Q: The target is a DUF4864 domain-containing protein: MRNWVFGCLAAVSLATSAGAQEALRPVPGIEDVIRQQMQAFSQEDVATAFGFASPGIQGMFGSAGNFGRMVREGYPMVWDNDSLRFGELREIEGGLWQQVIVTDESGALHSLDYRMEQIDGEWRIAGVQILRAPALSA

The starting design is a 74-residue minibinder: MTPEEILRAIFFLSKGLKADNRAEVYRLLSQIYEALQKVERAARENLEKYPEYARELAGLLRQVAEIFERDAAQ

Predicted complex (target, then binder):
């Protein structure tokens, strides 16, 4: 459950939990891995995209082909998008999460949360969740 | 049996679902994987946390069951 007190911090409330905000400084290695995986998807290079996944994700799907099918069907905005931006990087319950905003081919925005792991000095993608945008296009 | 093998079974069993329903199951897989790992670890090392983690897993599995039931009704 992510009912964390994030909120837009009031500028006058610098003494509020601003210093306890979970937003971390950007990590270029994390952003690079996500960008490279999406580039691989855009080229339909599922073998390369699979290589950026964590060992757990690789074991779950067993092959680049299975992984590619899961992404194409479950996350079409990751498989094919027109733009990519990075939001906050946060630590949540011991997990490291990078917000990612993509624009799909129809122009719709999608917010995603990428779970990141560092394995032997390399960043790997360990999970993706679509962040529920509150009631946007109802 | 490992959490990975369980998730792989769910992935393959989902092939018969209609495309939208299958996509929903695919988006639950990583959450279920994490929940399985937490329950497995709690069962070995932290029984105090086991009921909480088991309830989280149960909720995710219920979502999968609801998707399969909805698909069968379509």
């Amino acid at each position: 459950m992510r009912n964390w007190v994030f909120g837009c911090l009031a500028a006058v409330s610098l003494a509020t939990s601003a210093g306890a905000q979970e937003a971390l400084r950007p990590v270029p290695g994390i952003e690079d891995v996500i960008r490279q995986q999406m580039q691989a998807f855009s080229q339909e290079d599922v073998a390369t995209a699979f290589g950026f996944a964590s060992p757990g994700i690789q074991g779950m799907f067993g092959s680049a082909g299975n992984f590619g099918r899961m992404v194409r069907e479950g996350y079409p905005m990751v498989w094919d998008n027109d733009s990519l931006r990075f939001g906050e990087l946060r630590e949540i319950e011991g997990g490291l999460w990078q917000q990612v905003i993509v624009t799909d081919e129809s122009g719709a925005l999608h917010s995603l949360d990428y779970r990141m792991e560092q394995i032997d000095g390399e960043w790997r993608i360990a999970g993706v969740q679509i962040l529920r945008a509150p009631a946007l296009s109802a | 049996m490992t959490p990975e093998e369980i998730l792989r079974a769910i992935f393959f069993l989902s092939k018969g679902l209609k495309a939208d329903n299958r996509a929903e199951v695919y988006r639950l897989l990583s959450q279920i994987y994490e929940a399985l790992q937490k329950v497995e670890r709690a069962a070995r090392e932290n029984l105090e946390k086991y009921p909480e983690y088991a309830r989280e897993l149960a909720g995710l599995l219920r979502q999968v069951a609801e998707i399969f039931e909805r698909d069968a009704a379509q």

Where do they meet?

A: The binder's first two helices lie against a helical patch of the target that includes M60, F61, M70 and E73. The site extends over strands carrying W97, R115 and Q129 to a loop at E93. Nothing here is measured: all structures and effects on binding are predictions.

Q: In what direction, if any, would R8Y move binding?

A: Neither way, by prediction, so the start remains the current lead. In binder helix 1, arginine hydrogen-bonds to the target's G59 backbone and rests on M60. Tyrosine trades both for contact with target F61, which may compensate.

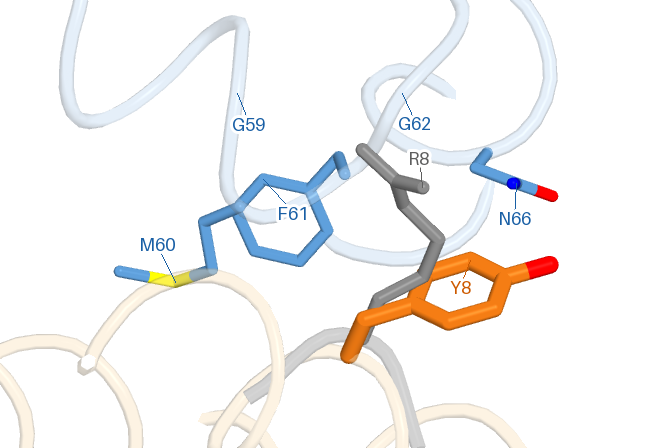
R8Y near target G59, M60 and F61, with the old side chain gray, the new one orange and target residues blue. The close-ups each come from a single predicted structure, whose polar contacts are dashed; the discussion ignores those that don't recur across predictions.

Q: Is binding impaired by E4T?

A: No, it's predicted to be preserved. The helix 1 glutamate only grazes target G56 and M60. Threonine settles against G59 and M60 without evident benefit, so the binder keeps E4.

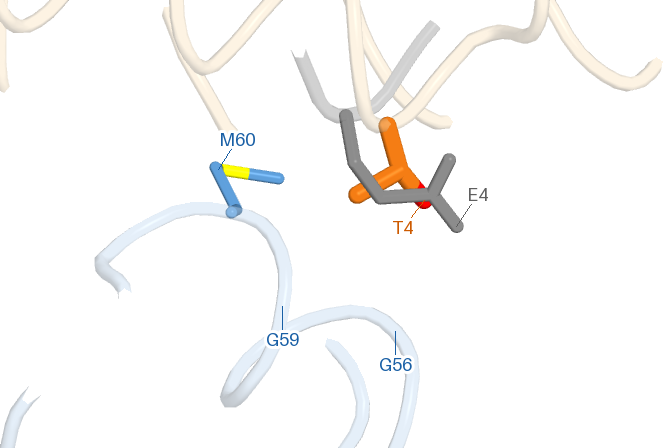
E4T beside target G56, G59 and M60.

Q: Is Y26F a gain, a loss or neutral for binding?

A: Neutral, as modelled. Both rings lie against target M70 and E73 from binder helix 2, suggesting that the hydroxyl is dispensable. Y26 stays.

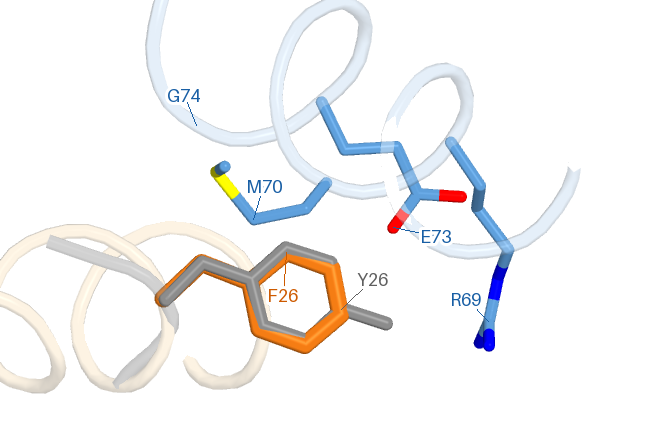
Y26F with target R69, M70, E73 and G74.

Q: Would L7V strengthen the binder's grip?

A: Yes, it strengthens predicted binding, and this variant becomes the current lead. Leucine and valine both touch target M60 from helix 1, while binder E52 now sits near the like-charged target E93. These contacts don't explain the gain, though the smaller side chain may fit more comfortably.

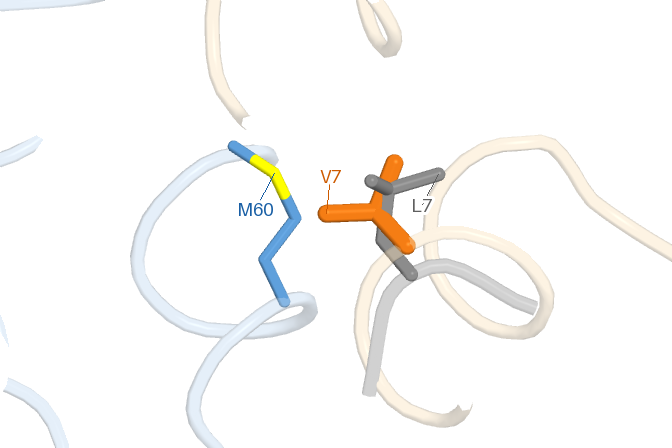
L7V next to target M60.

Q: Suppose K15Q were introduced. What would happen?

A: Little change is expected. Glutamine removes a positive charge in helix 1 near target R69 and only brushes that arginine. Any repulsion there seems to cost little, and K15 is retained.

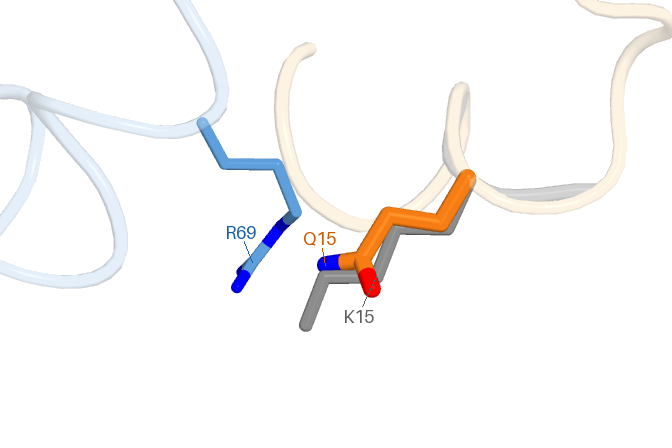
K15Q next to target R69.

Q: Which way, if any, would R8V shift binding?

A: Sharply downward in the prediction, so R8 stays. Valine still touches target M60 but cannot hydrogen-bond to G59 through its side chain. The binder also loses contacts with target G56, V128 and E93. Tyrosine gives up the G59 bond harmlessly in the starting design, so valine's short, branched shape may be the problem.

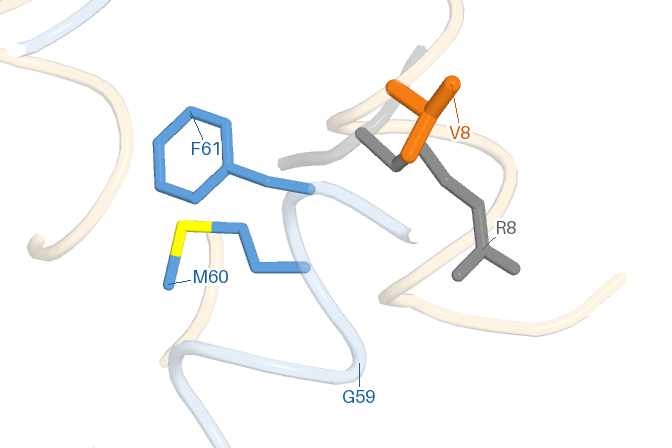
R8V with target G59, M60 and F61.

Q: Does S30T impair binding?

A: No, modelled binding holds. The helix 2 serine hydrogen-bonds to the backbone of target V128, whereas threonine, with its extra methyl, nestles against I57 and G127. The exchange looks even and isn't carried forward.

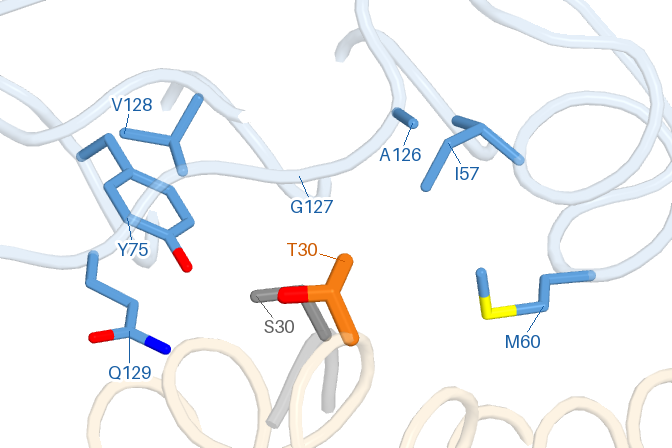
S30T among target I57, G127 and V128.

Q: How would you label S30I: gain, loss or neutral?

A: Neutral is the prediction. Isoleucine also swaps the bond to target V128 for contact with I57 and G127, and binder E34 gains a hydrogen bond to target Q129. The position apparently accepts polar or hydrophobic contacts. S30 remains.

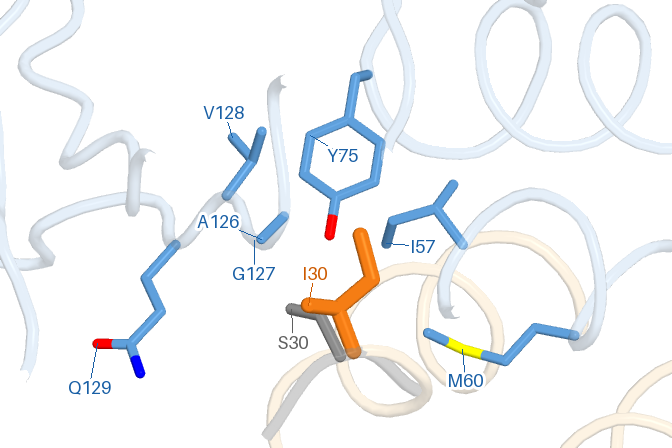
S30I among target I57, G127, V128 and Q129.

Q: Would Y26H tighten the grip?

A: No, it greatly weakens the predicted grip and is dropped. Histidine still meets target M70 and E73, but binder contacts with target G56, V128 and W97 disappear. Since phenylalanine is tolerated, the smaller, more polar ring probably suits the methionine surface poorly.

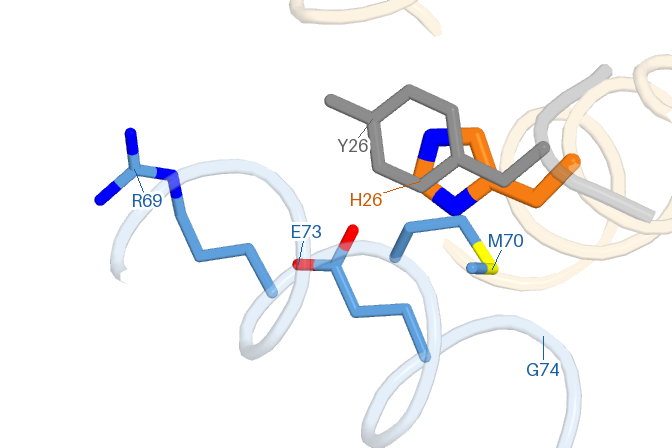
Y26H with target R69, M70, E73 and G74.

Q: What would happen to binding with F11Q?

A: It is expected to weaken severely, so F11 stays. From helix 1, phenylalanine covers target F61, N66 and M70. Glutamine keeps F61 and hydrogen-bonds to the side chain and backbone of N66, but loses M70, and contacts shift at binder E4 and R8. The new bonds apparently cannot replace a hydrophobic ring.

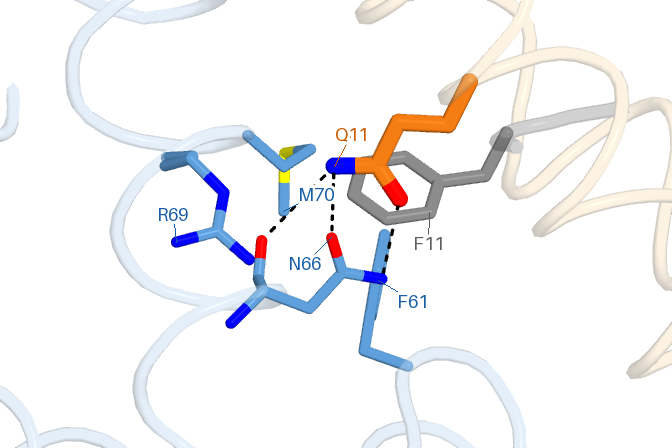
F11Q with target F61, N66 and M70.

Q: In what direction would Y53H move binding, if at all?

A: Computed binding stays put. The helix 3 tyrosine only skims target E93, and histidine makes no lasting contact, so there seems little to lose. The current lead is unchanged.

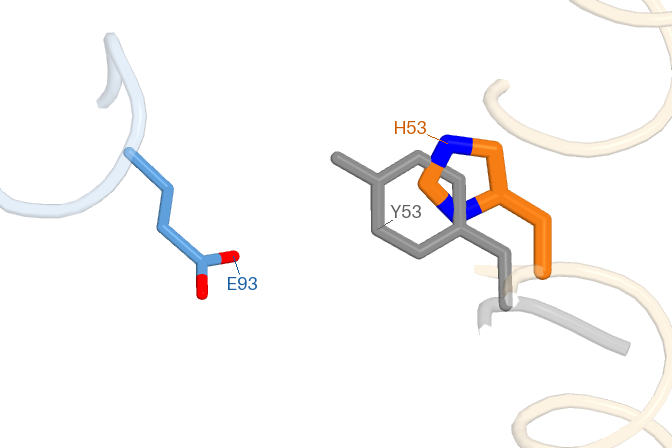
Y53H near target E93.

Q: Is binding impaired by F11S?

A: Yes, it's predicted to be impaired, though less than with glutamine, and the substitution is set aside. Serine scarcely reaches target F61 and gives up N66 and M70, while binder F12 also loses N66. This again suggests that the ring's packing matters.

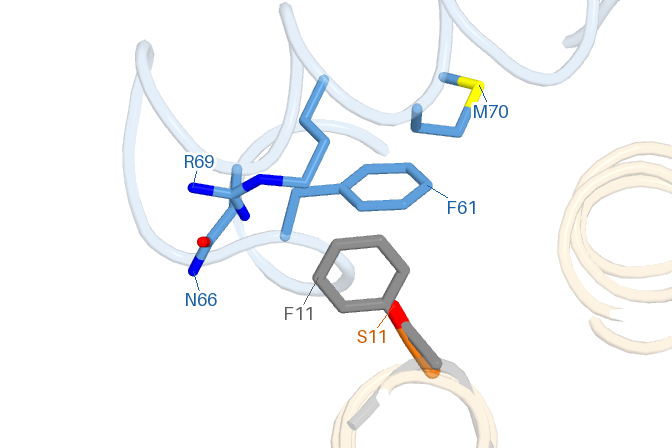
F11S with target F61, N66 and M70.

Q: Gain, loss or neutral for Q31H?

A: A predicted gain, and H31 joins V7 in the current lead. Both helix 2 side chains lean on target Q129. Binder S30 switches its hydrogen bond from target V128 to Q129, while contacts with target G56 and G59 are lost at binder Y33 and E4, respectively. A flat ring may sit better here, but the contacts don't settle why.

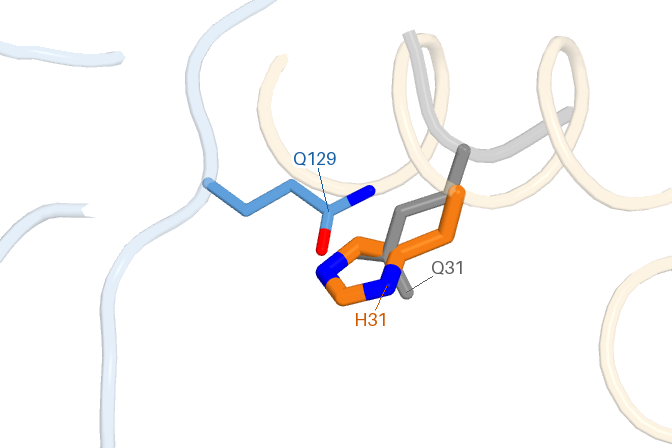
Q31H beside target Q129.

Q: Would F11Y strengthen the hold on the target?

A: No, predicted binding stays roughly level, and F11 is kept. Like glutamine, tyrosine hydrogen-bonds to target N66 and loses M70, yet it still lies against both F61 and N66. That points to the aromatic ring, more than the M70 contact, as what counts.

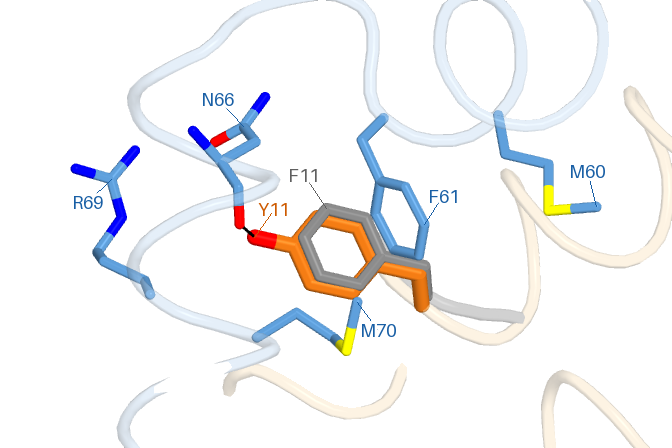
F11Y with target F61, N66 and M70.

Q: Suppose the binder carried H31R. What then?

A: Probably little change, according to the model. Arginine keeps the packing against target Q129 and hydrogen-bonds to it and to the I130 backbone, while binder S30 returns to target V128. The added bonds bring no clear advantage, so H31 stays.

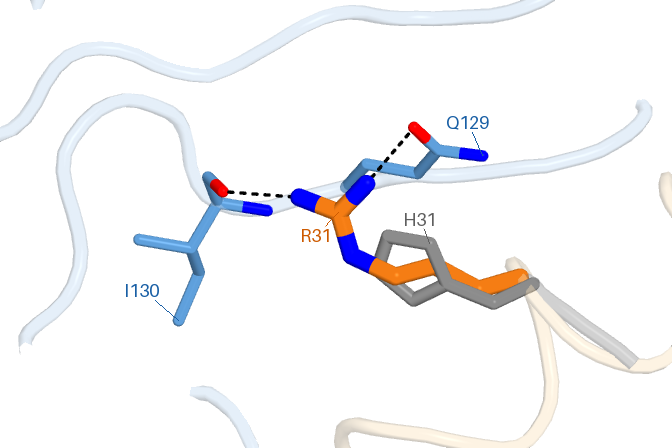
H31R beside target Q129 and I130.

Q: Which way, if any, would K38Y move binding?

A: Neither, as computed. The helix 2 lysine forms a salt bridge with target E93. Tyrosine instead rests on E93 and hydrogen-bonds to the backbone there and at I92. Binder K49 takes up a salt bridge to E93, perhaps evening the trade. K38 remains.

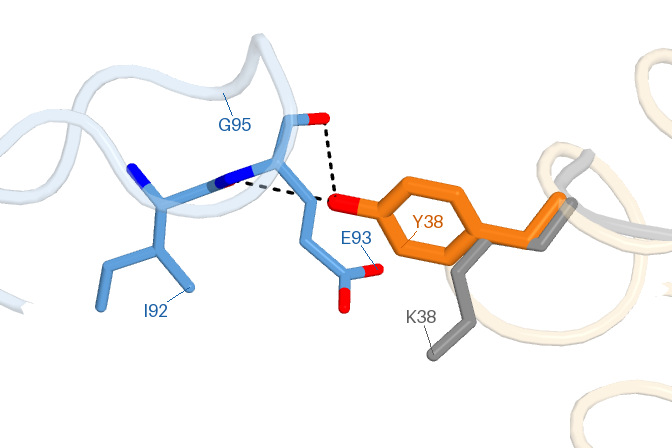
K38Y with target I92, E93 and G95.

Q: Does E34W impair binding?

A: Not at all; predicted binding is enhanced, making this the current lead. The helix 2 glutamate touches target W97 and forms a salt bridge with R115. Tryptophan loses the bridge but contacts both residues and spreads across E93, G94 and G95. Glycines leave the backbone accessible, which plausibly suits a broad ring. Binder Q37 also gains a hydrogen bond to target R115.

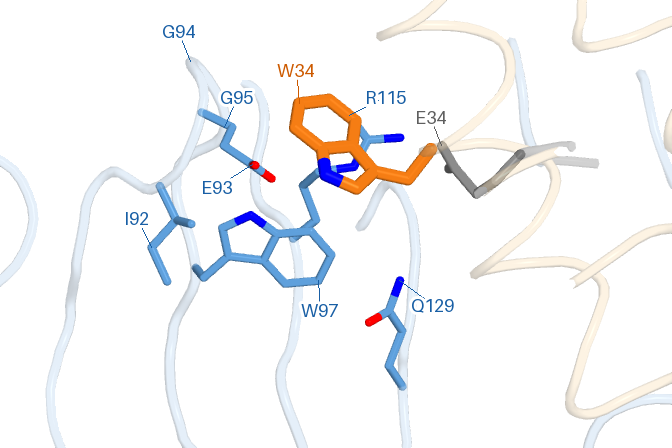
E34W with target E93, G94, G95, W97 and R115.

Q: Which design ranks highest across the trials?

A: The one combining L7V, Q31H and E34W: MTPEEIVRAIFFLSKGLKADNRAEVYRLLSHIYWALQKVERAARENLEKYPEYARELAGLLRQVAEIFERDAAQ

It is predicted to bind far better than the start, with a confidently modelled interface.

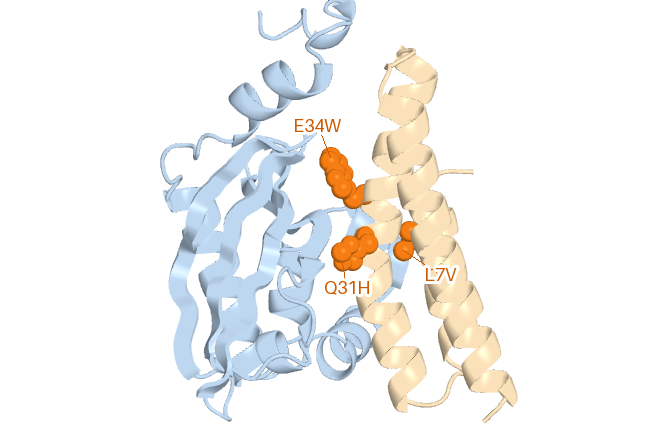
The whole final complex, with the target pale blue, the binder pale orange and the side chains changed by L7V, Q31H and E34W as orange spheres.

Q: What does this target want from a binder?

A: The predictions favor aromatic rings at binder positions 11 and 26, against the target patch around F61 and M70. Phenylalanine or tyrosine serves at either. Beside target M60, they prefer valine to leucine at position 7, and a long or large side chain, arginine or tyrosine, at 8. Along helix 2, they favor histidine or arginine at 31, facing target Q129, and tryptophan at 34, over target W97 and the nearby glycines.

Binder positions 4, 15, 30, 38 and 53 tolerate the substitutions tried. The ones to avoid are valine at 8, glutamine or serine at 11, and histidine at 26. Extra hydrogen bonds alone don't raise predicted binding in these trials, and well-fitted packing appears to matter more.